Side chains at an antibody interface with diphthamide biosynthesis protein 3

The target is diphthamide biosynthesis protein 3, a small protein from bilaterian animals.

Target sequence: MAMFHDEVEIEDFQHDEDTETYFYPCPCGNNFSITKENLENGDDVAMCPSCSLIIKGIYDKDQGLL

The site combines several strands and a helical residue, Asp12, with loops bearing Pro27, Cys28, Pro49, Ser50, Cys51 and Leu53. The binder is an antibody Fv, numbered sequentially along each chain. Its residues are labelled heavy-chain or light-chain, and unlabelled residues belong to the target.

Starting design: VH: QVQLQESGPGLVKPSETLSLTCTVSGGSVSNKHSYHGWIRQPPGKGLEWIGSIHHRGISLYNPSLKSRVTISVDTSKNQFSLKMNSMTAADTAVYYCARQDQLKQSGGGYPFILLFVYWGQGTLVTVSS VL: QSALTQPPSVSGAPGQRVAISCTGSSAIDFGKNGAHWYQQLPRTAPKLLIYGNTNRASGVPDRFSGSQSGTSASLVITGLQPEDEADYFCQSFDRSLNAHVFGTGTKVTVL

Co-folded model of the target and the binder:
């Protein structure tokens, strides 16, 4: 199994206010996603639910999220 | 408008490597939220996805083809390419380059979806026996 | 071999309704991955018509509509026009194959 691992700044994710979730496009057509709650709890792994790809969301905790 | 144009040889000998290039105009191959890839269609048959790549390197390949396929991006030329080794008569097809762009959707579980929105006009590659 | 099966052909007279089915294996879940539909006119590249089961792409007339029910999806053309004569392909992502898959294709003939 091949697993791509890359680091993407959270500012390049697209935020959905209704779900409070950050999205980044995956080549399978779905999205890498991570919730605001998980980011605030120190999680930086964005997973795609449709394929095995994982990326790391980079953010500065001192800047906050919104 | 984003436009895609394939270029490369129309004839390849069996066992040799196919090399195709797709030139992007009206947009950037380096778009943060786009993927670029290849889809082929044997004459009179259906479509087969080959693979897709982001300019930063995130990629996914059709597992049935992965062992002999490489997709690459040349940001300085605004191009991406396909190399496919060990060509056989079964690989004779129209080869399309395509761009996956993000569209917003409603009524689904995810607000964004990545789709094959832009296609080149296609180039026929014949593998002579 | 495609994980998505479509009838080889359907036909209708101008103004009529035609429906095209797309049936996936148990590894296909259109509710999660969406069914997408492409029109391919003769000797041209495919064009996106419907995405995410029900959303029309920009410029697509409202006589084209889509739906899904789990492992089956449908494209409906109402008010059939001569210019609708084309091949139509469904598409989704197959999690077991880890690949984008296209349906076997349906030729629509306008009588």
């Amino acid at each position: 199994m091949a697993m791509f691992h890359d680091e993407v700044e959270i500012e390049d994710f697209q935020h959905d206010e209704d779900t409070e979730t950050y999205f980044y496009p995956c080549p399978c057509g779905n999205n890498f996603s991570i919730t605001k709650e998980n980011l605030e709890n120190g999680d930086d792994v964005a997973m795609c639910p449709s394929c095995s790809l994982i990326i790391k969301g980079i953010y500065d905790k001192d800047q906050g999220l919104l | 408008q984003v436009q895609l144009q394939e270029s490369g040889p129309g004839l390849v000998k069996p066992s040799e490597t196919l090399s195709l290039t797709c030139t992007v105009s009206g947009g950037s191959v380096s778009n943060k939220h786009s993927y670029h890839g290849w889809i082929r269609q044997p004459p009179g048959k259906g479509l087969e996805w080959i693979g897709s790549i982001h300019h930063r390197g995130i990629s996914l390949y059709n597992p049935s083809l992965k062992s002999r396929v490489t997709i690459s991006v040349d940001t300085s030329k605004n191009q991406f390419s396909l190399k496919m080794n060990s060509m056989t008569a079964a690989d004779t097809a129209v080869y399309y380059c395509a761009r996956q762009d993000q569209l917003k959707q409603s009524g689904g579980g995810y607000p964004f979806i990545l789709l094959f929105v832009y296609w080149g006009q296609g180039t026929l590659v014949t593998v002579s026996s | 071999q495609s994980a998505l099966t479509q009838p080889p052909s359907v036909s209708g007279a101008p103004g009529q309704r035609v429906a095209i089915s797309c049936t996936g294996s148990s590894a296909i879940d259109f509710g999660k991955n969406g069914a997408h539909w492409y029109q391919q006119l003769p000797r041209t590249a495919p064009k996106l018509l419907i995405y995410g089961n029900t959303n029309r792409a920009s410029g697509v007339p409202d006589r084209f509509s889509g739906s899904q029910s789990g492992t089956s999806a449908s494209l409906v053309i109402t008010g059939l026009q001569p210019e609708d004569e084309a091949d139509y392909f469904c598409q989704s992502f197959d999690r077991s194959l880890n690949a984008h898959v296209f349906g076997t294709g349906t030729k629509v003939t306008v009588l």

All structures and outcomes here are computed predictions, with nothing measured. Each variant is built on the best design so far and compared with it.

With heavy-chain K32R, in CDR-H1, the modelled interaction stays about the same. Like lysine, arginine lies against Asp12, forms a salt bridge with it and makes a backbone hydrogen bond to Tyr24. Either positive side chain seems to serve in this setting, and lysine stays.

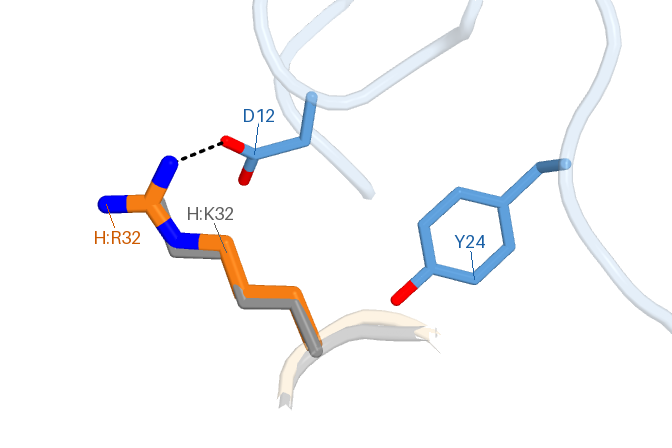
Heavy-chain K32R is shown with Asp12 and Tyr24, with the old side chain gray, the new one orange and target residues blue. These views use one predicted model apiece and draw its polar contacts as dashes; the discussion ignores those that don't recur across predictions.

Heavy-chain Y35E, also in CDR-H1, weakens the modelled interaction. Tyrosine rests on Pro25, Cys26 and Pro27 and hydrogen-bonds to the Pro25 backbone. Glutamate touches the same stretch but loses the bond, probably because its carboxylate has no hydrogen to offer a backbone carbonyl. Heavy-chain Lys32 and His33 also lose backbone-mediated bonds to the target.

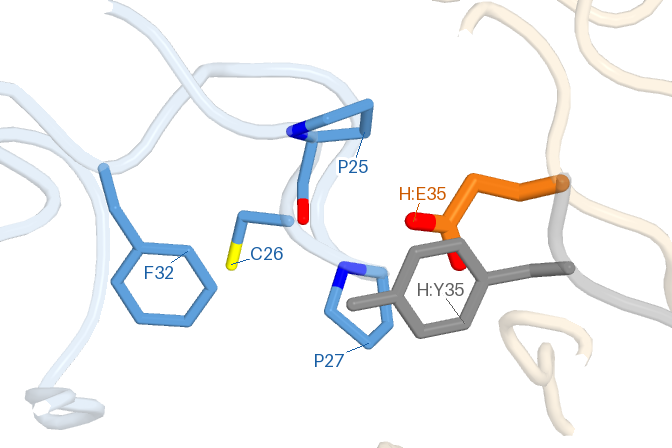
Heavy-chain Y35E is shown with Pro25, Cys26, Pro27 and Phe32.

The modelled interaction gets stronger with heavy-chain F112Y, in CDR-H3. Tyrosine keeps the backbone hydrogen bond to Asn31 but gives up phenylalanine's contacts with Gln14 and Phe23. Heavy-chain Tyr110 trades Asn30 and Pro49 for Gln14 and Asp16, and heavy-chain Ile58 reaches Ile55. The added hydroxyl has no evident target partner, so the benefit may come from the loop settling differently. This change is carried forward.

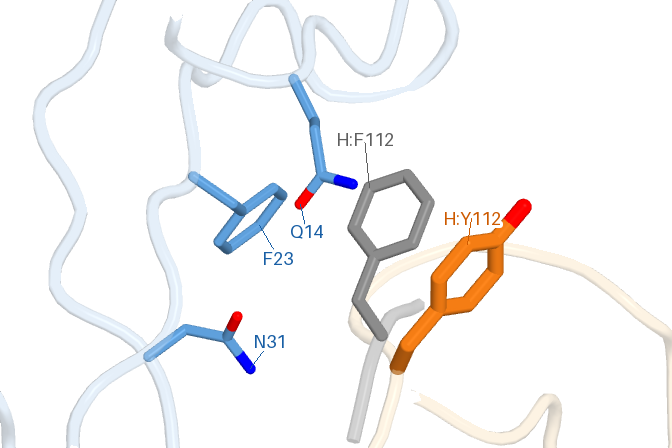
Heavy-chain F112Y is shown with Gln14, Phe23 and Asn31.

Heavy-chain L60V, in CDR-H2, makes the modelled interaction much weaker. Leucine covers Pro27 and Cys28, whereas the shorter valine reaches only Pro27. Heavy-chain Gln100 also loses its hydrogen bond to the Pro27 backbone. Being hydrophobic is apparently not enough without the length to span this patch.

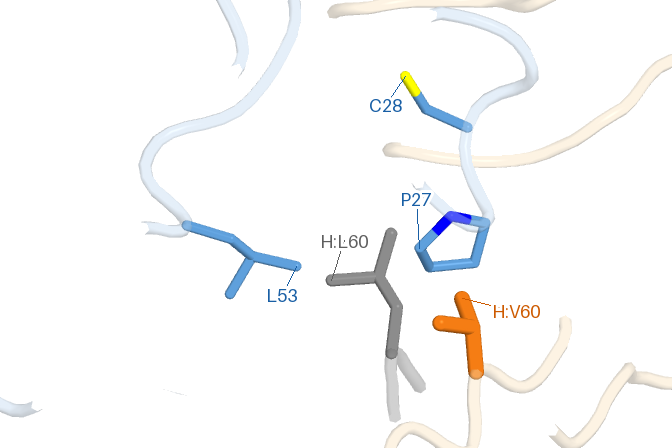
Heavy-chain L60V is shown with Pro27, Cys28 and Leu53.

For light-chain F93E, in CDR-L3, the modelled interaction is far weaker. The phenylalanine ring lies across Cys28, Ser50 and Cys51, while glutamate only grazes Cys28. A charged group is probably a poor substitute for a broad nonpolar face over these cysteines.

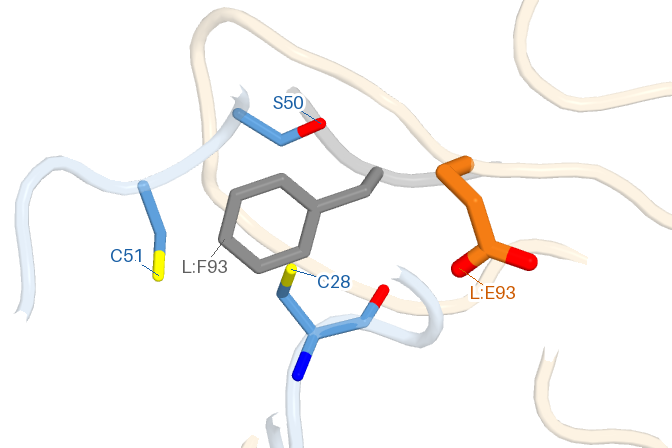
Light-chain F93E is shown with Cys28, Ser50 and Cys51.

Heavy-chain L60A weakens the modelled interaction sharply. Alanine's methyl group still meets Pro27 but falls short of Cys28, as valine does. Heavy-chain Ile58 and Tyr110 lose contacts too, suggesting that the effect spreads beyond the local gap.

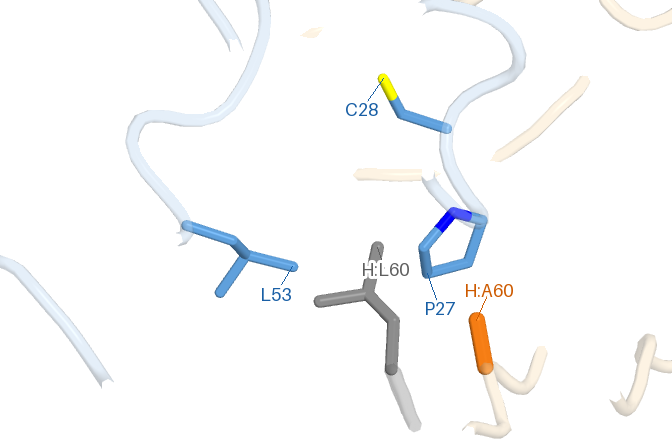
Heavy-chain L60A is shown with Pro27, Cys28 and Leu53.

With heavy-chain L60G, the modelled interaction becomes much weaker. Having no side chain, glycine leaves Cys28 and hardly meets Pro27, and heavy-chain Lys32 and His33 lose their hold on Tyr24. Extra backbone flexibility may add to the cost of the missing bulk.

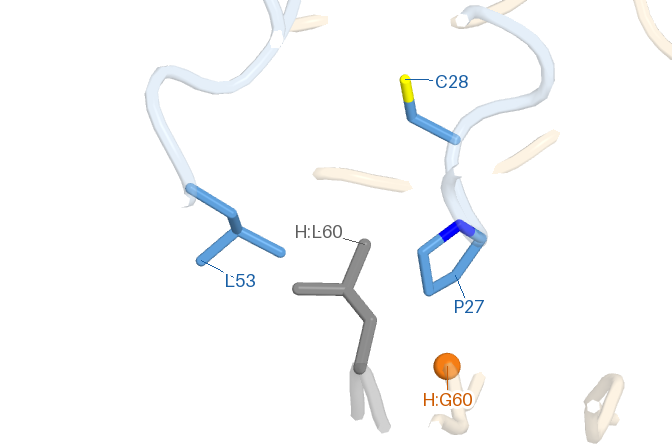
Heavy-chain L60G is shown with Pro27, Cys28 and Leu53.

Light-chain N33K, in CDR-L1, leaves the modelled interaction essentially unchanged. Lysine hydrogen-bonds to Ser50 just as asparagine does, although light-chain Arg95 loses touch with that serine. The position seems to accept polar side chains of different lengths, and asparagine is retained.

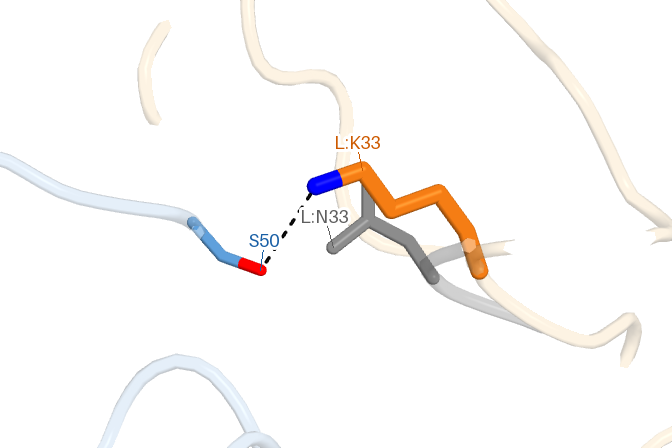
Light-chain N33K is shown with Ser50.

Heavy-chain K32R, now in a design carrying heavy-chain Tyr112, gives a weaker modelled interaction. Arginine still touches Asp12, but the salt bridge and the backbone bond to Tyr24 are gone, and neighbouring heavy-chain His33 loses contacts with Asp12, Tyr24 and Pro25. The charge is the same, so the likely trouble is fitting the bulkier group. A change that is neutral in one background need not be neutral in another.

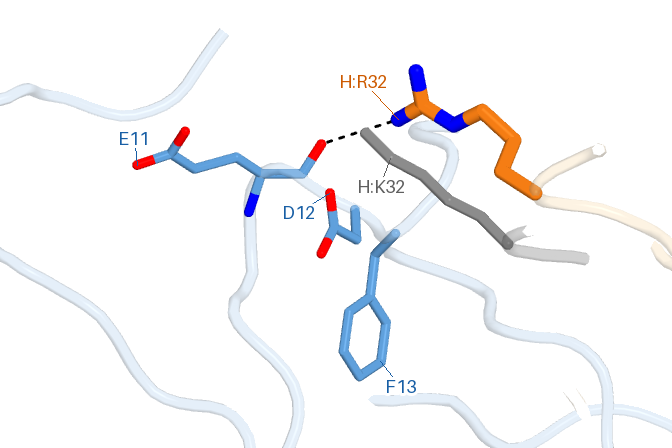
Heavy-chain K32R is shown with Glu11, Asp12 and Phe13.

The modelled interaction weakens greatly with light-chain F93S. Serine makes a hydrogen bond to the Cys28 backbone but cannot cover Cys28, Ser50 and Cys51 as the ring does. Together with the glutamate variant, this suggests that nonpolar coverage is worth more here than an added polar contact.

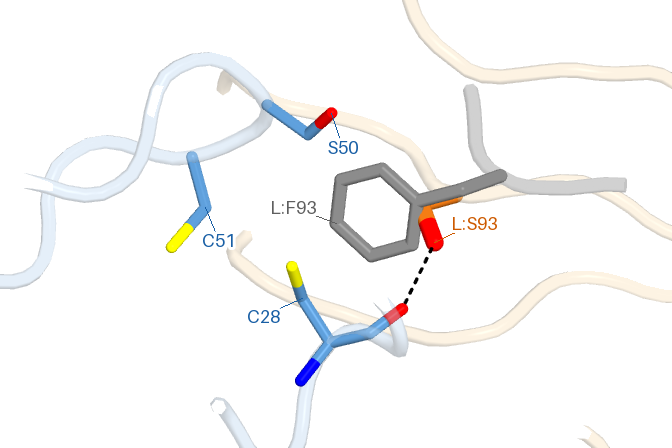
Light-chain F93S is shown with Cys28, Ser50 and Cys51.

Heavy-chain L60M holds the modelled interaction about level. Methionine keeps Pro27 and Cys28 and extends to Cys51 and Leu53. This supports the idea that the position needs a long nonpolar side chain, though the wider reach brings no clear gain, and leucine stays.

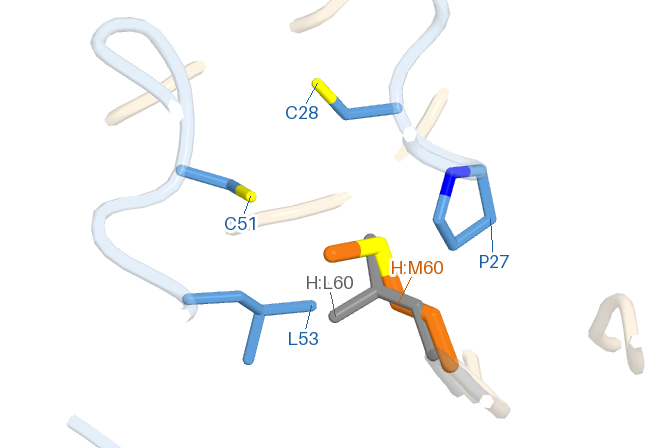
Heavy-chain L60M is shown with Pro27, Cys28, Cys51 and Leu53.

Heavy-chain K104E, in CDR-H3, strengthens the modelled interaction. Neither lysine nor glutamate makes a lasting contact with the target, so the contacts do not explain the result. Simple charge attraction is unlikely, since the target is itself acidic, but an indirect effect on the loop is possible. The change joins the best design so far.

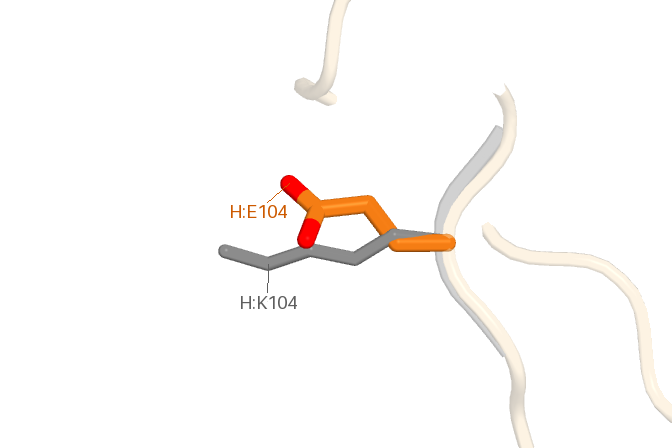
Heavy-chain K104E is shown, with no target residue near enough to draw.

A much weaker modelled interaction follows heavy-chain Y35H. Histidine still sits against Pro25, Cys26 and Pro27 but, like glutamate, lacks the bond to the Pro25 backbone. Heavy-chain Lys32 also comes away from Asp12 and Tyr24. Histidine can donate a hydrogen bond, so what probably matters is tyrosine's ability to place a donor at the right distance.

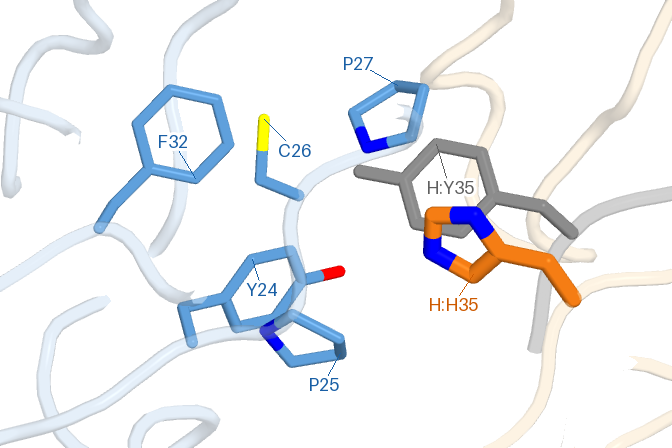
Heavy-chain Y35H is shown with Tyr24, Pro25, Cys26, Pro27 and Phe32.

With heavy-chain Y112I, the modelled interaction gets weaker. The backbone hydrogen bond to Asn31 persists, so the contacts offer no explanation. Tyrosine may support the loop's shape better than either isoleucine or the original phenylalanine.

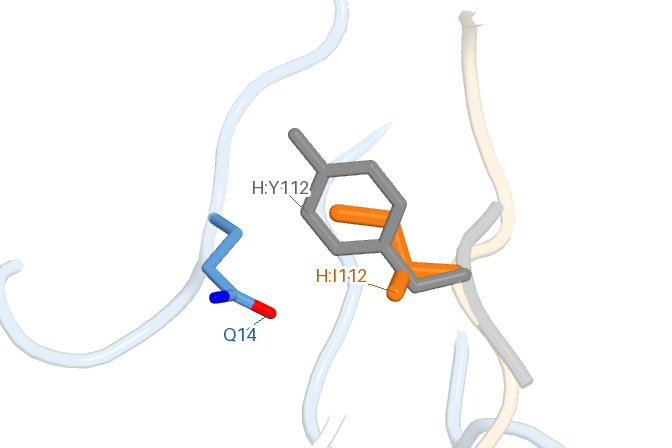
Heavy-chain Y112I is shown with Gln14.

Heavy-chain L60P leaves the modelled interaction far weaker. Leucine, which by now touches Leu53 as well as Pro27 and Cys28, gives way to a compact ring that meets only Pro27. Heavy-chain Lys32 and His33 again lose contact with Tyr24. Proline shares the short reach of valine, alanine and glycine, and may also strain the backbone.

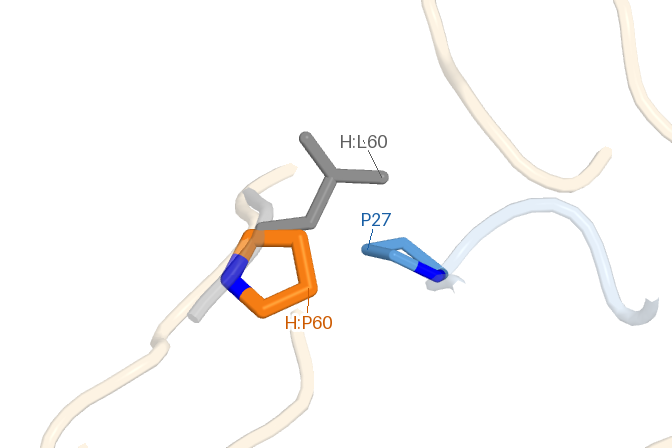
Heavy-chain L60P is shown with Pro27, with the old binder laid onto the new pose.

The modelled interaction is much weaker with heavy-chain P111L, in CDR-H3. Proline nestles against Phe23 and Asn31, whereas leucine keeps no steady contact despite its greater size. Heavy-chain Tyr110 picks up Asn31 and a hydrogen bond to Gln14, without making up the loss. Proline's rigidity probably holds this part of the loop against the target.

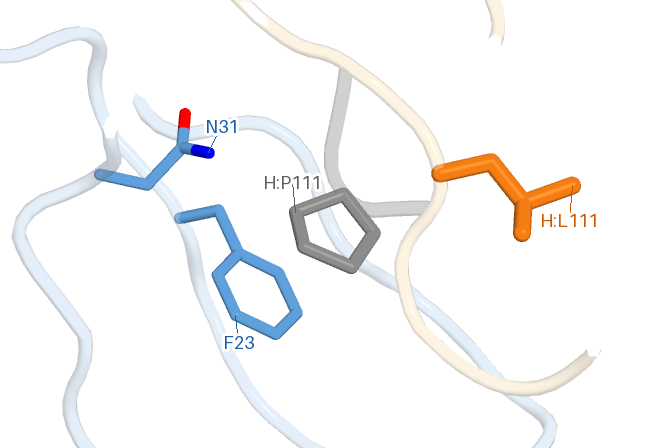
Heavy-chain P111L is shown with Phe23 and Asn31.

The best design overall carries heavy-chain F112Y and K104E. Its modelled interaction is far stronger than that of the starting design, and its interface is predicted with confidence.

Final design: VH: QVQLQESGPGLVKPSETLSLTCTVSGGSVSNKHSYHGWIRQPPGKGLEWIGSIHHRGISLYNPSLKSRVTISVDTSKNQFSLKMNSMTAADTAVYYCARQDQLEQSGGGYPYILLFVYWGQGTLVTVSS VL: QSALTQPPSVSGAPGQRVAISCTGSSAIDFGKNGAHWYQQLPRTAPKLLIYGNTNRASGVPDRFSGSQSGTSASLVITGLQPEDEADYFCQSFDRSLNAHVFGTGTKVTVL

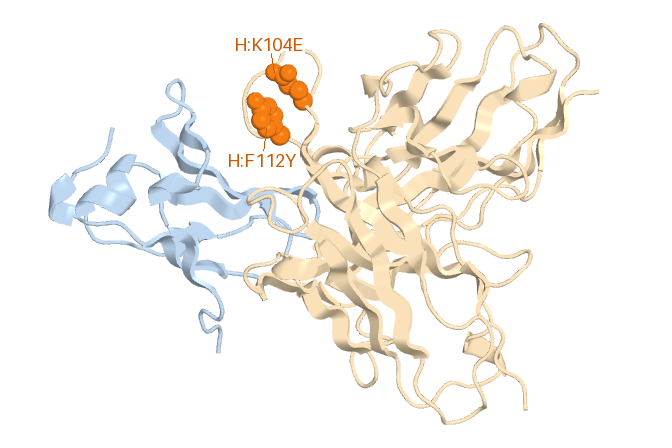
The whole final complex is shown with the target pale blue, the binder pale orange and the side chains that differ from the start as orange spheres.

The predictions favor a binder that covers Pro27, Cys28 and the nearby Cys51 and Leu53 with substantial nonpolar side chains: leucine or methionine at heavy-chain 60 and phenylalanine at light-chain 93. They favor tyrosine at heavy-chain 35 to bond with the Pro25 backbone, and lysine at heavy-chain 32 to pair with Asp12, where arginine is less dependable. In CDR-H3 they prefer proline at heavy-chain 111, against Phe23 and Asn31, along with tyrosine at 112 and glutamate at 104, although the reasons for those two remain uncertain. Light-chain 33 can meet Ser50 with asparagine or lysine. Heavy-chain His33, Gln100 and Leu114 and light-chain His100 bond to the target's backbone, but their importance is untested.

The changes to avoid, on these predictions, are shortening heavy-chain 60, putting a small polar or acidic residue at light-chain 93, losing the backbone bond from heavy-chain 35, and replacing heavy-chain Pro111 or Tyr112 with a branched aliphatic side chain.